# Mutating a nanobody against Methylococcus MCA0107

Target, UPF0250 protein MCA0107 or a domain of it: MSLDALLEFPCEFPIKVFGPAEGDFAASVEAAVRLAAPELEELGVAVRASGGGRFVAVTVTFIASSQAQIEAIYQRIGTLPGVLMVL

Starting nanobody: QVQLVETGGGLVQAGGSLRLSCATSGFSVSEYPSGWYRQAPGKERELVASINRLGFPIYADSVKGRFTISRDNAKNTISLEMNSLKPDDTAVYYCNIFDIDREEPYNWGQGTQVTVSS

In silico complex, binder last:
């Protein structure tokens, strides 16, 4: 189903990604979003421990302008090393 | 209880194709994020392809354009079609679903071996 049929753009859109607790995974997620959507003015980033500390949950929140923008962000995040799952 | 069983692996020459299947029970595949992972000897398990809650497939760079993930709600299965296989794709392949409440994959199955010869 198309996101255009589900959402009215612009809209606030959250993406949550789980990955390794070690290293700079959250910074990598933020960088991936900026590369995929350099036009974004604001990007909310929230990080918390998950899986008993073995993972972190990174939530990025942004004002999405289109389905294509959201898809580009998902794909870029999904290529990061150590991604466990993207919601 | 959630159960996941991987099948369809085997020995194949480079450039060949395989289709992996993940039989699932104890949940509906249409409701949960799911994915295929692989682990080569001496390496960590990695996410290869996934379907998120919105139904979008997401692929690792190493397999993009060659692999296709799909799910069949009627059969409660998750599949991975693998084309243009390379020796670097040799690994044990595992499917899993993401337990949203625990925020981690369910218990891993035994997986299915894929071996790609040159």
């Amino acid at each position: 189903m198309s996101l255009d049929a589900l959402l009215e753009f612009p809209c606030e859109f959250p993406i949550k990604v789980f990955g390794p607790a070690e290293g700079d995974f959250a910074a990598s997620v933020e960088a991936a979003v900026r590369l995929a959507a350099p036009e974004l003015e604001e990007l909310g980033v929230a990080v918390r421990a998950s899986g008993g500390g073995r993972f972190v949950a990174v939530t990025v929140t942004f004002i999405a302008s289109s389905q294509a923008q959201i898809e580009a962000i998902y794909q870029r995040i999904g290529t990061l090393p150590g991604v466990l799952m993207v919601l | 209880q959630v159960q996941l069983v991987e099948t369809g692996g085997g020995l194949v020459q480079a450039g060949g194709s395989l289709r992996l299947s993940c039989a699932t029970s104890g949940f509906s595949v249409s409701e949960y994020p799911s994915g295929w992972y692989r682990q080569a000897p001496g390496k960590e398990r990695e996410l290869v392809a996934s379907i998120n809650r919105l139904g979008f497939p997401i692929y690792a760079d190493s397999v993009k354009g060659r692999f296709t993930i799909s799910r069949d709600n009627a059969k409660n299965t998750i599949s991975l079609e693998m084309n243009s296989l390379k020796p670097d794709d040799t690994a044990v392949y595992y499917c899993n679903i993401f337990d949203i409440d625990r925020e981690e994959p369910y218990n891993w199955g035994q997986g299915t071996q894929v071996t790609v010869s040159s």

The target site combines a helical surface around Tyr74 with strands bearing hydrophobic Phe13, Phe18, Leu84, Met85 and Leu87. Its strands also offer the basic Lys16 and Arg48 and the polar Ser50. Both chains are numbered sequentially, without an antibody numbering scheme.

Every structure and binding effect here comes from computation rather than measurement. Each mutant is built on and compared with the template, the best design so far, initially the starting nanobody.

## Y59D

What happens when Tyr59 in CDR2 becomes aspartate?

Computed binding stays about the same, and the template is kept. Tyrosine only grazes target Gln75 and Thr79, and aspartate grazes these and Gly78, so the ring seems to contribute little.

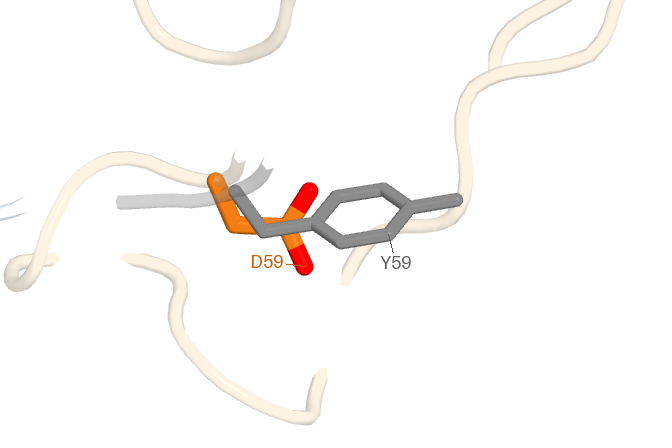
Y59D, with the old side chain gray and the new orange; target residues, blue in other close-ups, are too distant to be drawn. In every panel, a dashed line is a polar contact in that particular model; a bond that most other predictions lack is treated as absent in the text.

## Y59R/E103V

How does arginine at 59 fare alongside valine at 103 in CDR3?

This mutant is predicted to bind far more weakly. Arg59 makes no lasting contact. Glu103 had a salt bridge to target Arg48 and a hydrogen bond to Ser50; valine can form neither, although it keeps contact with target Phe18 and rests against Ser50, Val56 and Ala57. The lost polar bonds are a plausible cause, but the mutations are not tested separately.

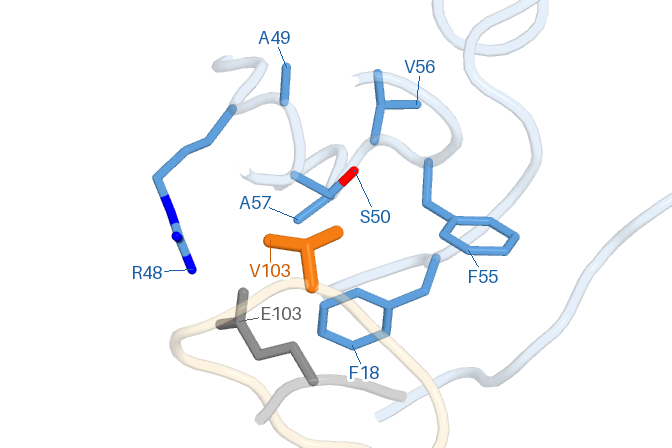
E103V among target residues including Phe18, Arg48 and Ser50.

## P105D

What does an acid do in place of Pro105 in CDR3?

It is predicted to weaken binding. Aspartate keeps proline's contact with target Leu84 and adds a salt bridge to target Arg54, while binder Glu103 trades its hydrogen bond to target Ser50 for one to the Gly51 backbone. A charge beside leucine may cost more than the bridge returns.

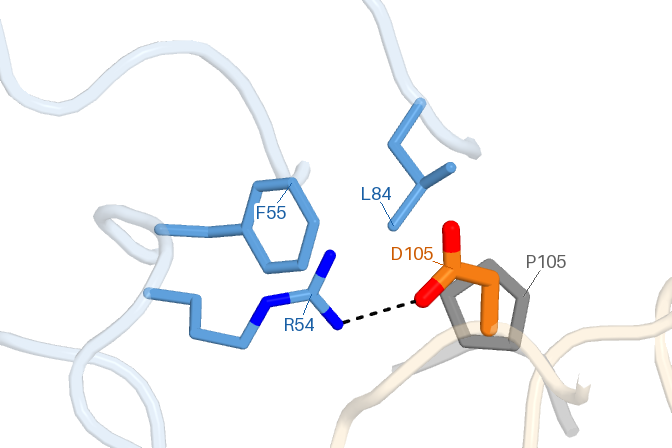
P105D with target Arg54, Phe55 and Leu84.

## P33E/F56G

What if Pro33 in CDR1 becomes glutamate and Phe56 in CDR2 becomes glycine?

Computed binding goes down. Position 33 keeps target Leu87 but loses Met85. The Phe56 ring lay against target Glu71 and Tyr74, whereas glycine scarcely reaches Glu71. Either loss of packing could be responsible, and new hydrogen bonds from binder Arg53 apparently do not compensate.

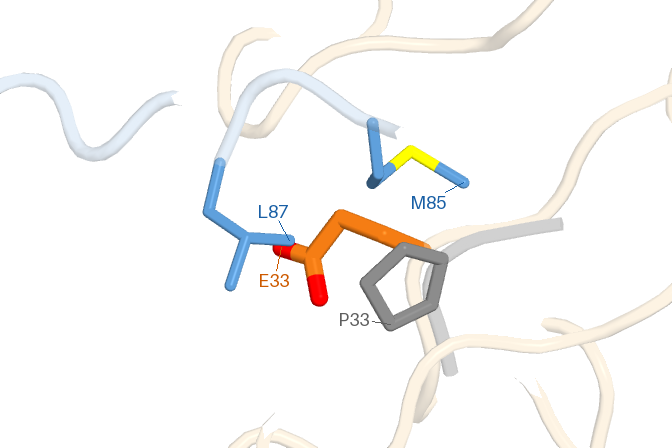
P33E beside target Met85 and Leu87.

## I58S

What follows from shrinking Ile58 in CDR2 to serine?

The mutant is predicted to bind more tightly and becomes the template. Isoleucine sat against target Tyr74, Gly78 and Val86, while serine only skims the helix. Elsewhere, binder Leu47 gains target Val83 and Met85, and binder Phe56 gains target Gln67. Removing bulk may let the neighbouring surfaces settle together.

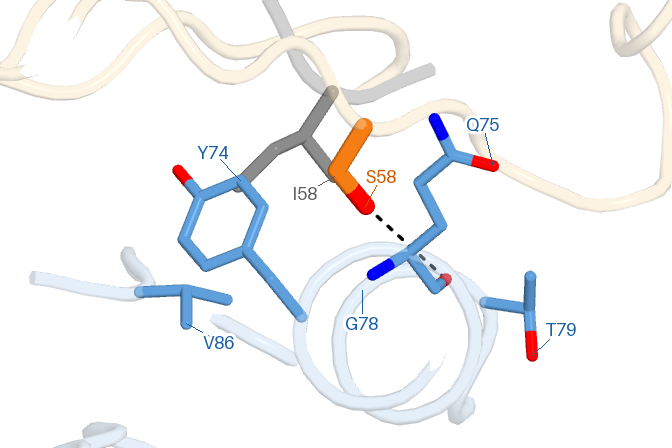
I58S with target Tyr74, Gln75, Gly78, Thr79 and Val86.

## S30R

Does a long, positive side chain at Ser30 in CDR1 matter?

Predicted binding is essentially unchanged, so serine stays. Neither residue holds a contact with the target. Binder Glu104 loses its salt bridge to target Arg54, with little apparent consequence.

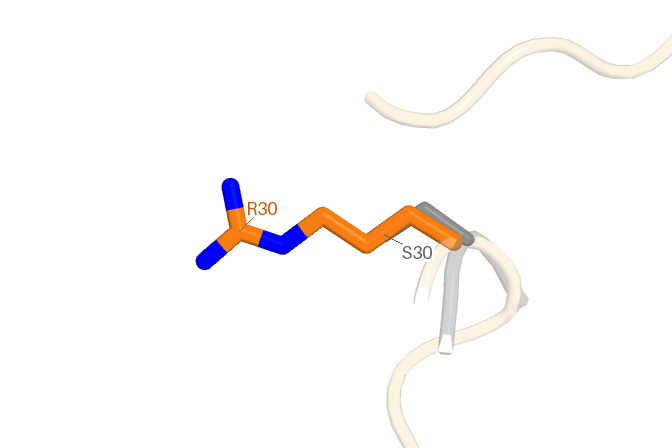
S30R, with no target residue near enough to show.

## I51F/P105L

How does phenylalanine at 51 in CDR2 combine with leucine at 105?

Computed binding drops sharply. Leu105 meets target Leu84 as proline did, and Phe51 brushes target Met85, where isoleucine had no stable contact. The nanobody shifts, however, and its Leu47 and Ser50 both lose target Met85. The larger ring may disturb the seating of CDR2, though this pair cannot establish that.

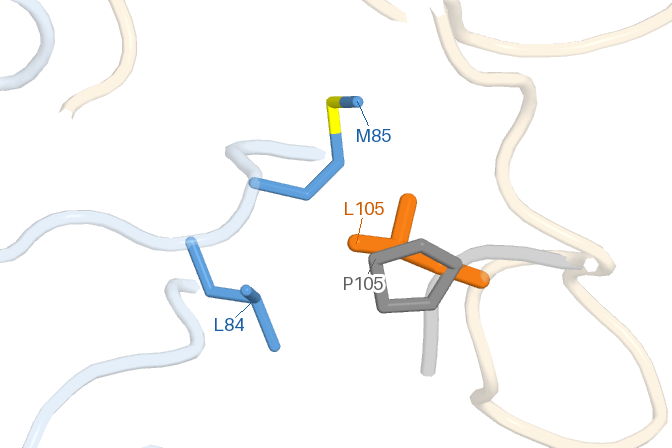
P105L near target Leu84 and Met85.

## F98I/E103S

What comes of two smaller side chains in CDR3?

They are predicted to weaken binding greatly. In the template, Phe98 nestles among target Phe18, Leu84, Met85 and Leu87, and Glu103 bonds to target Arg48 and Ser50. The mutant cannot be placed reliably, so its contacts are unknown. Losing the ring, the charge or both could explain the result.

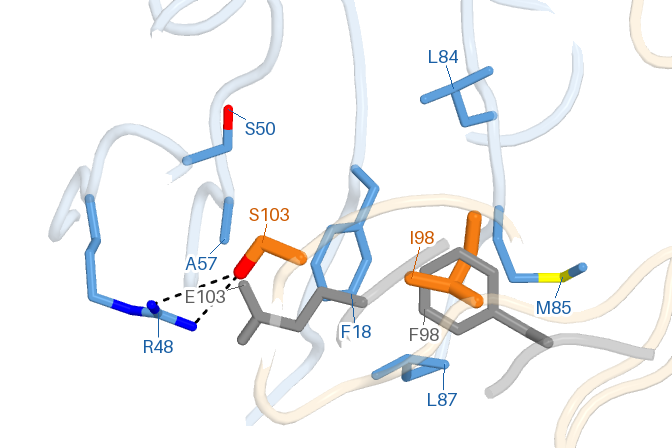
F98I/E103S with target residues including Phe18, Arg48, Ser50 and Met85.

## S34Y/F98Y

What about tyrosines at both 34 in CDR1 and 98 in CDR3?

This mutant is predicted to bind much more weakly, and no dependable bound arrangement emerges. Ser34 lay at the edge of target Met85, perhaps without room for a ring, while Tyr98 would bring a hydroxyl to the hydrophobic patch occupied by Phe98. Either could be disruptive.

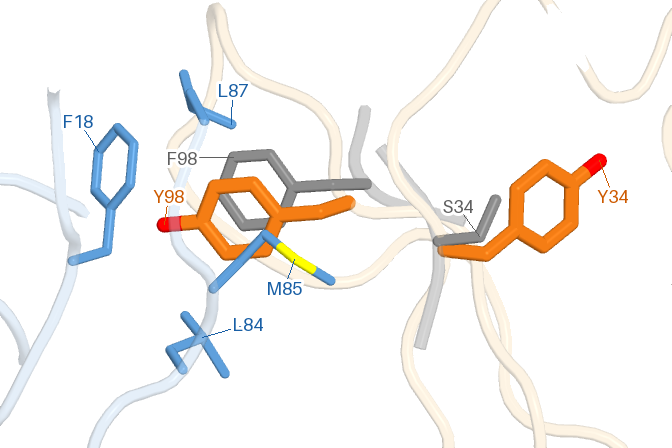
S34Y/F98Y overlaid on the template's pose, with target Phe18, Leu84, Met85 and Leu87.

## G35R/F56W

Suppose Gly35 in CDR1 becomes arginine and Phe56 becomes tryptophan: what then?

Computed binding falls steeply, and the mutant's placement is uncertain. Gly35 lay just within reach of target Met85, and Phe56 fitted among target Leu3, Gln67, Ile70, Glu71 and Tyr74. Crowding at either position is a reasonable guess.

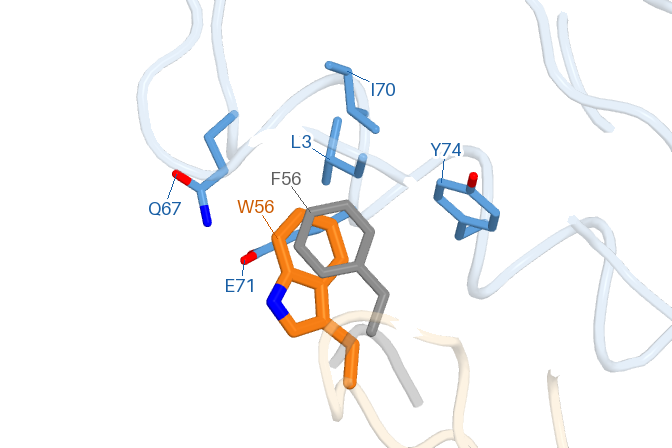
F56W with target Leu3, Gln67, Ile70, Glu71 and Tyr74.

## P33L

How does leucine compare with proline at 33?

It is predicted to weaken binding severely. Both residues contact target Met85 and Leu87, but binder Leu47 and Ser50 now lose Met85, and binder Leu54 loses target Leu3. Proline's compact, rigid ring may shape the loop in a way that hydrophobicity alone cannot.

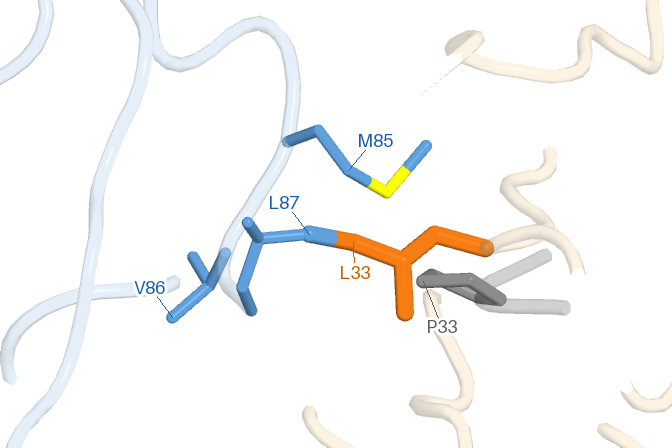
P33L against target Met85, Val86 and Leu87.

## N52T/I100E

What is the effect of threonine at 52 in CDR2 with glutamate at 100 in CDR3?

Computed binding goes up, and both mutations join I58S in the template. Thr52 retains asparagine's contact with target Tyr74 and adds Leu87, plausibly through its methyl group. Ile100 had no persistent partner, whereas Glu100 lies against target Lys16 and Leu87 and forms a salt bridge with the lysine. Either mutation, or both, may supply the gain.

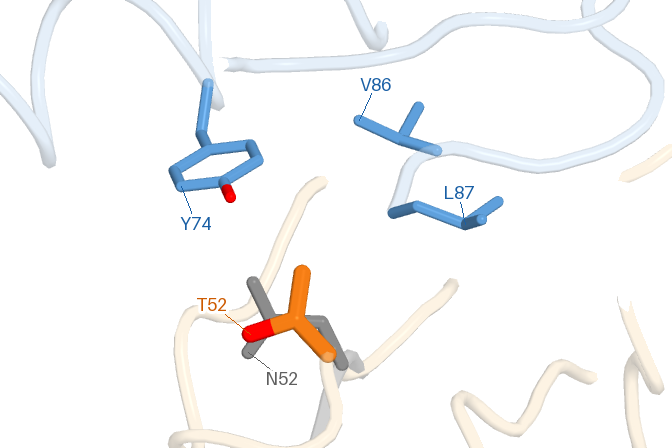
N52T with target Tyr74, Val86 and Leu87.

## S58N/E103T

Where do asparagine at 58 and threonine at 103 lead?

The pair is predicted to weaken binding substantially. Asn58 makes the same glancing contacts as serine. Thr103 keeps the hydrogen bond to target Ser50 and touches Phe18, Gly51 and Phe55, but the salt bridge to target Arg48 is gone. This again suggests that the charge matters, though added bulk at 58 could contribute.

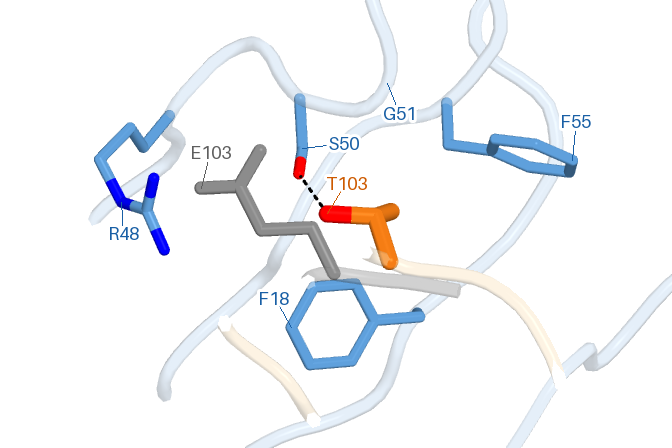
E103T with target Phe18, Arg48, Ser50, Gly51 and Phe55.

## S28T

What does an extra methyl group do at Ser28 in CDR1?

Computed binding holds roughly level, and the template stands. Neither serine nor threonine engages the target steadily, which probably explains the indifference.

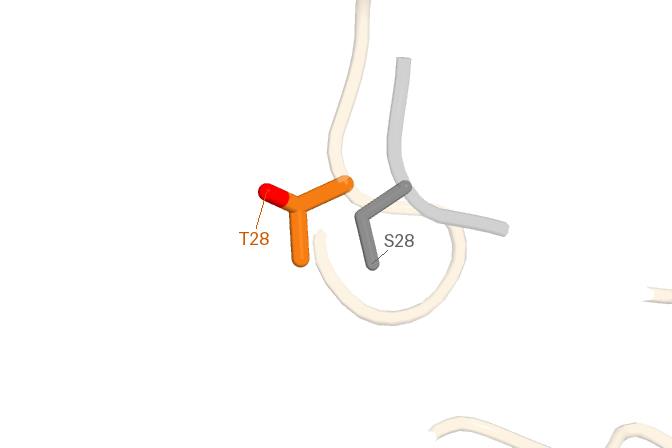
S28T, with no target residue close enough to appear.

## T52D

How does the nanobody respond to aspartate at 52?

It is predicted to bind far more weakly. Threonine's packing against target Tyr74 and Leu87 gives way to a hydrogen bond with Tyr74, and binder Glu100 gains a salt bridge to target Arg48. These bonds probably cannot repay the lost packing and the cost of a charge on a largely nonpolar surface.

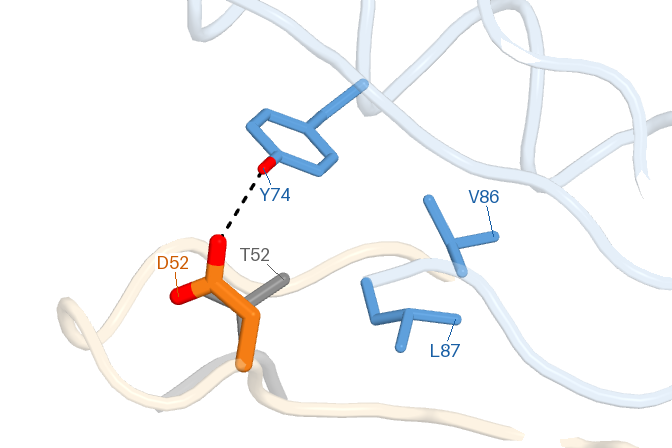
T52D beside target Tyr74, Val86 and Leu87.

## P57T/P105L

What happens when Pro57 in CDR2 becomes threonine and Pro105 becomes leucine?

Together they are predicted to strengthen binding, and both enter the template. Pro57 lightly touched target Gln75, and threonine also brushes Tyr74. Leu105 keeps target Leu84. Some contacts disappear, including the salt bridge from binder Glu100 to target Lys16, so the contacts do not explain the gain. Since P105L is compatible with improvement here, I51F is the likelier cause of the earlier drop, although the templates differ.

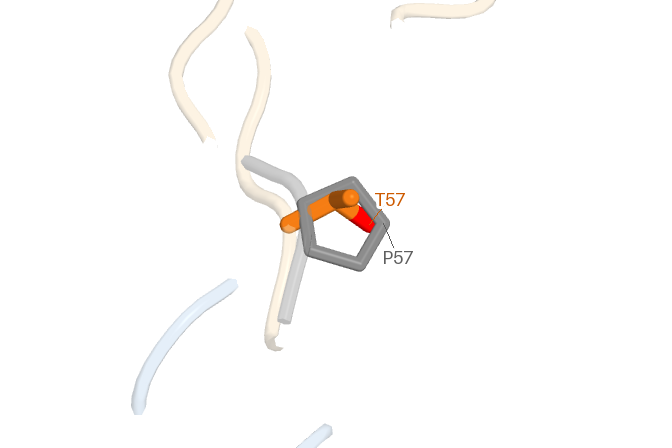
P57T, with no target residue in drawing range.

## The best design and what the target favors

The best design carries N52T/P57T/I58S/I100E/P105L and is predicted to bind far more tightly than the starting nanobody, with a confidently modelled interface.

Its sequence: QVQLVETGGGLVQAGGSLRLSCATSGFSVSEYPSGWYRQAPGKERELVASITRLGFTSYADSVKGRFTISRDNAKNTISLEMNSLKPDDTAVYYCNIFDEDREELYNWGQGTQVTVSS

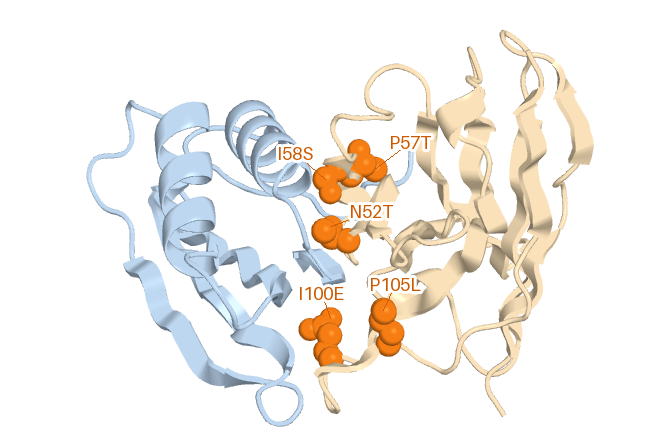
The whole final complex, with the target pale blue, the binder pale orange and the mutated side chains as orange spheres.

The predictions favor a binder that covers the target's hydrophobic strands with closely fitting side chains: Phe98 over target Phe18, Met85 and Leu87, compact Pro33 on Met85 and Leu87, Thr52 between Tyr74 and Leu87, and a nonpolar residue at 105 on Leu84. Binder Phe56 supplies a ring against the helix and target Leu3, Leu7 and Phe13. From the framework, Tyr37 hydrogen bonds to the backbone of target Leu84, and Leu47 meets target Val83.

They also favor a small residue at binder position 58 and appear to favor glutamate at 103, facing target Arg48 and Ser50, although that residue is never changed alone. Glu100 and Thr57 are supported only as members of pairs.

The predictions argue against aspartate at binder positions 52 and 105 and leucine at 33. Less certainly, they discourage extra bulk at 34, 35 and 51 and replacing the phenylalanines at 56 and 98. On this surface, they favor preserving nonpolar fit over adding a hydrogen bond or salt bridge at its expense.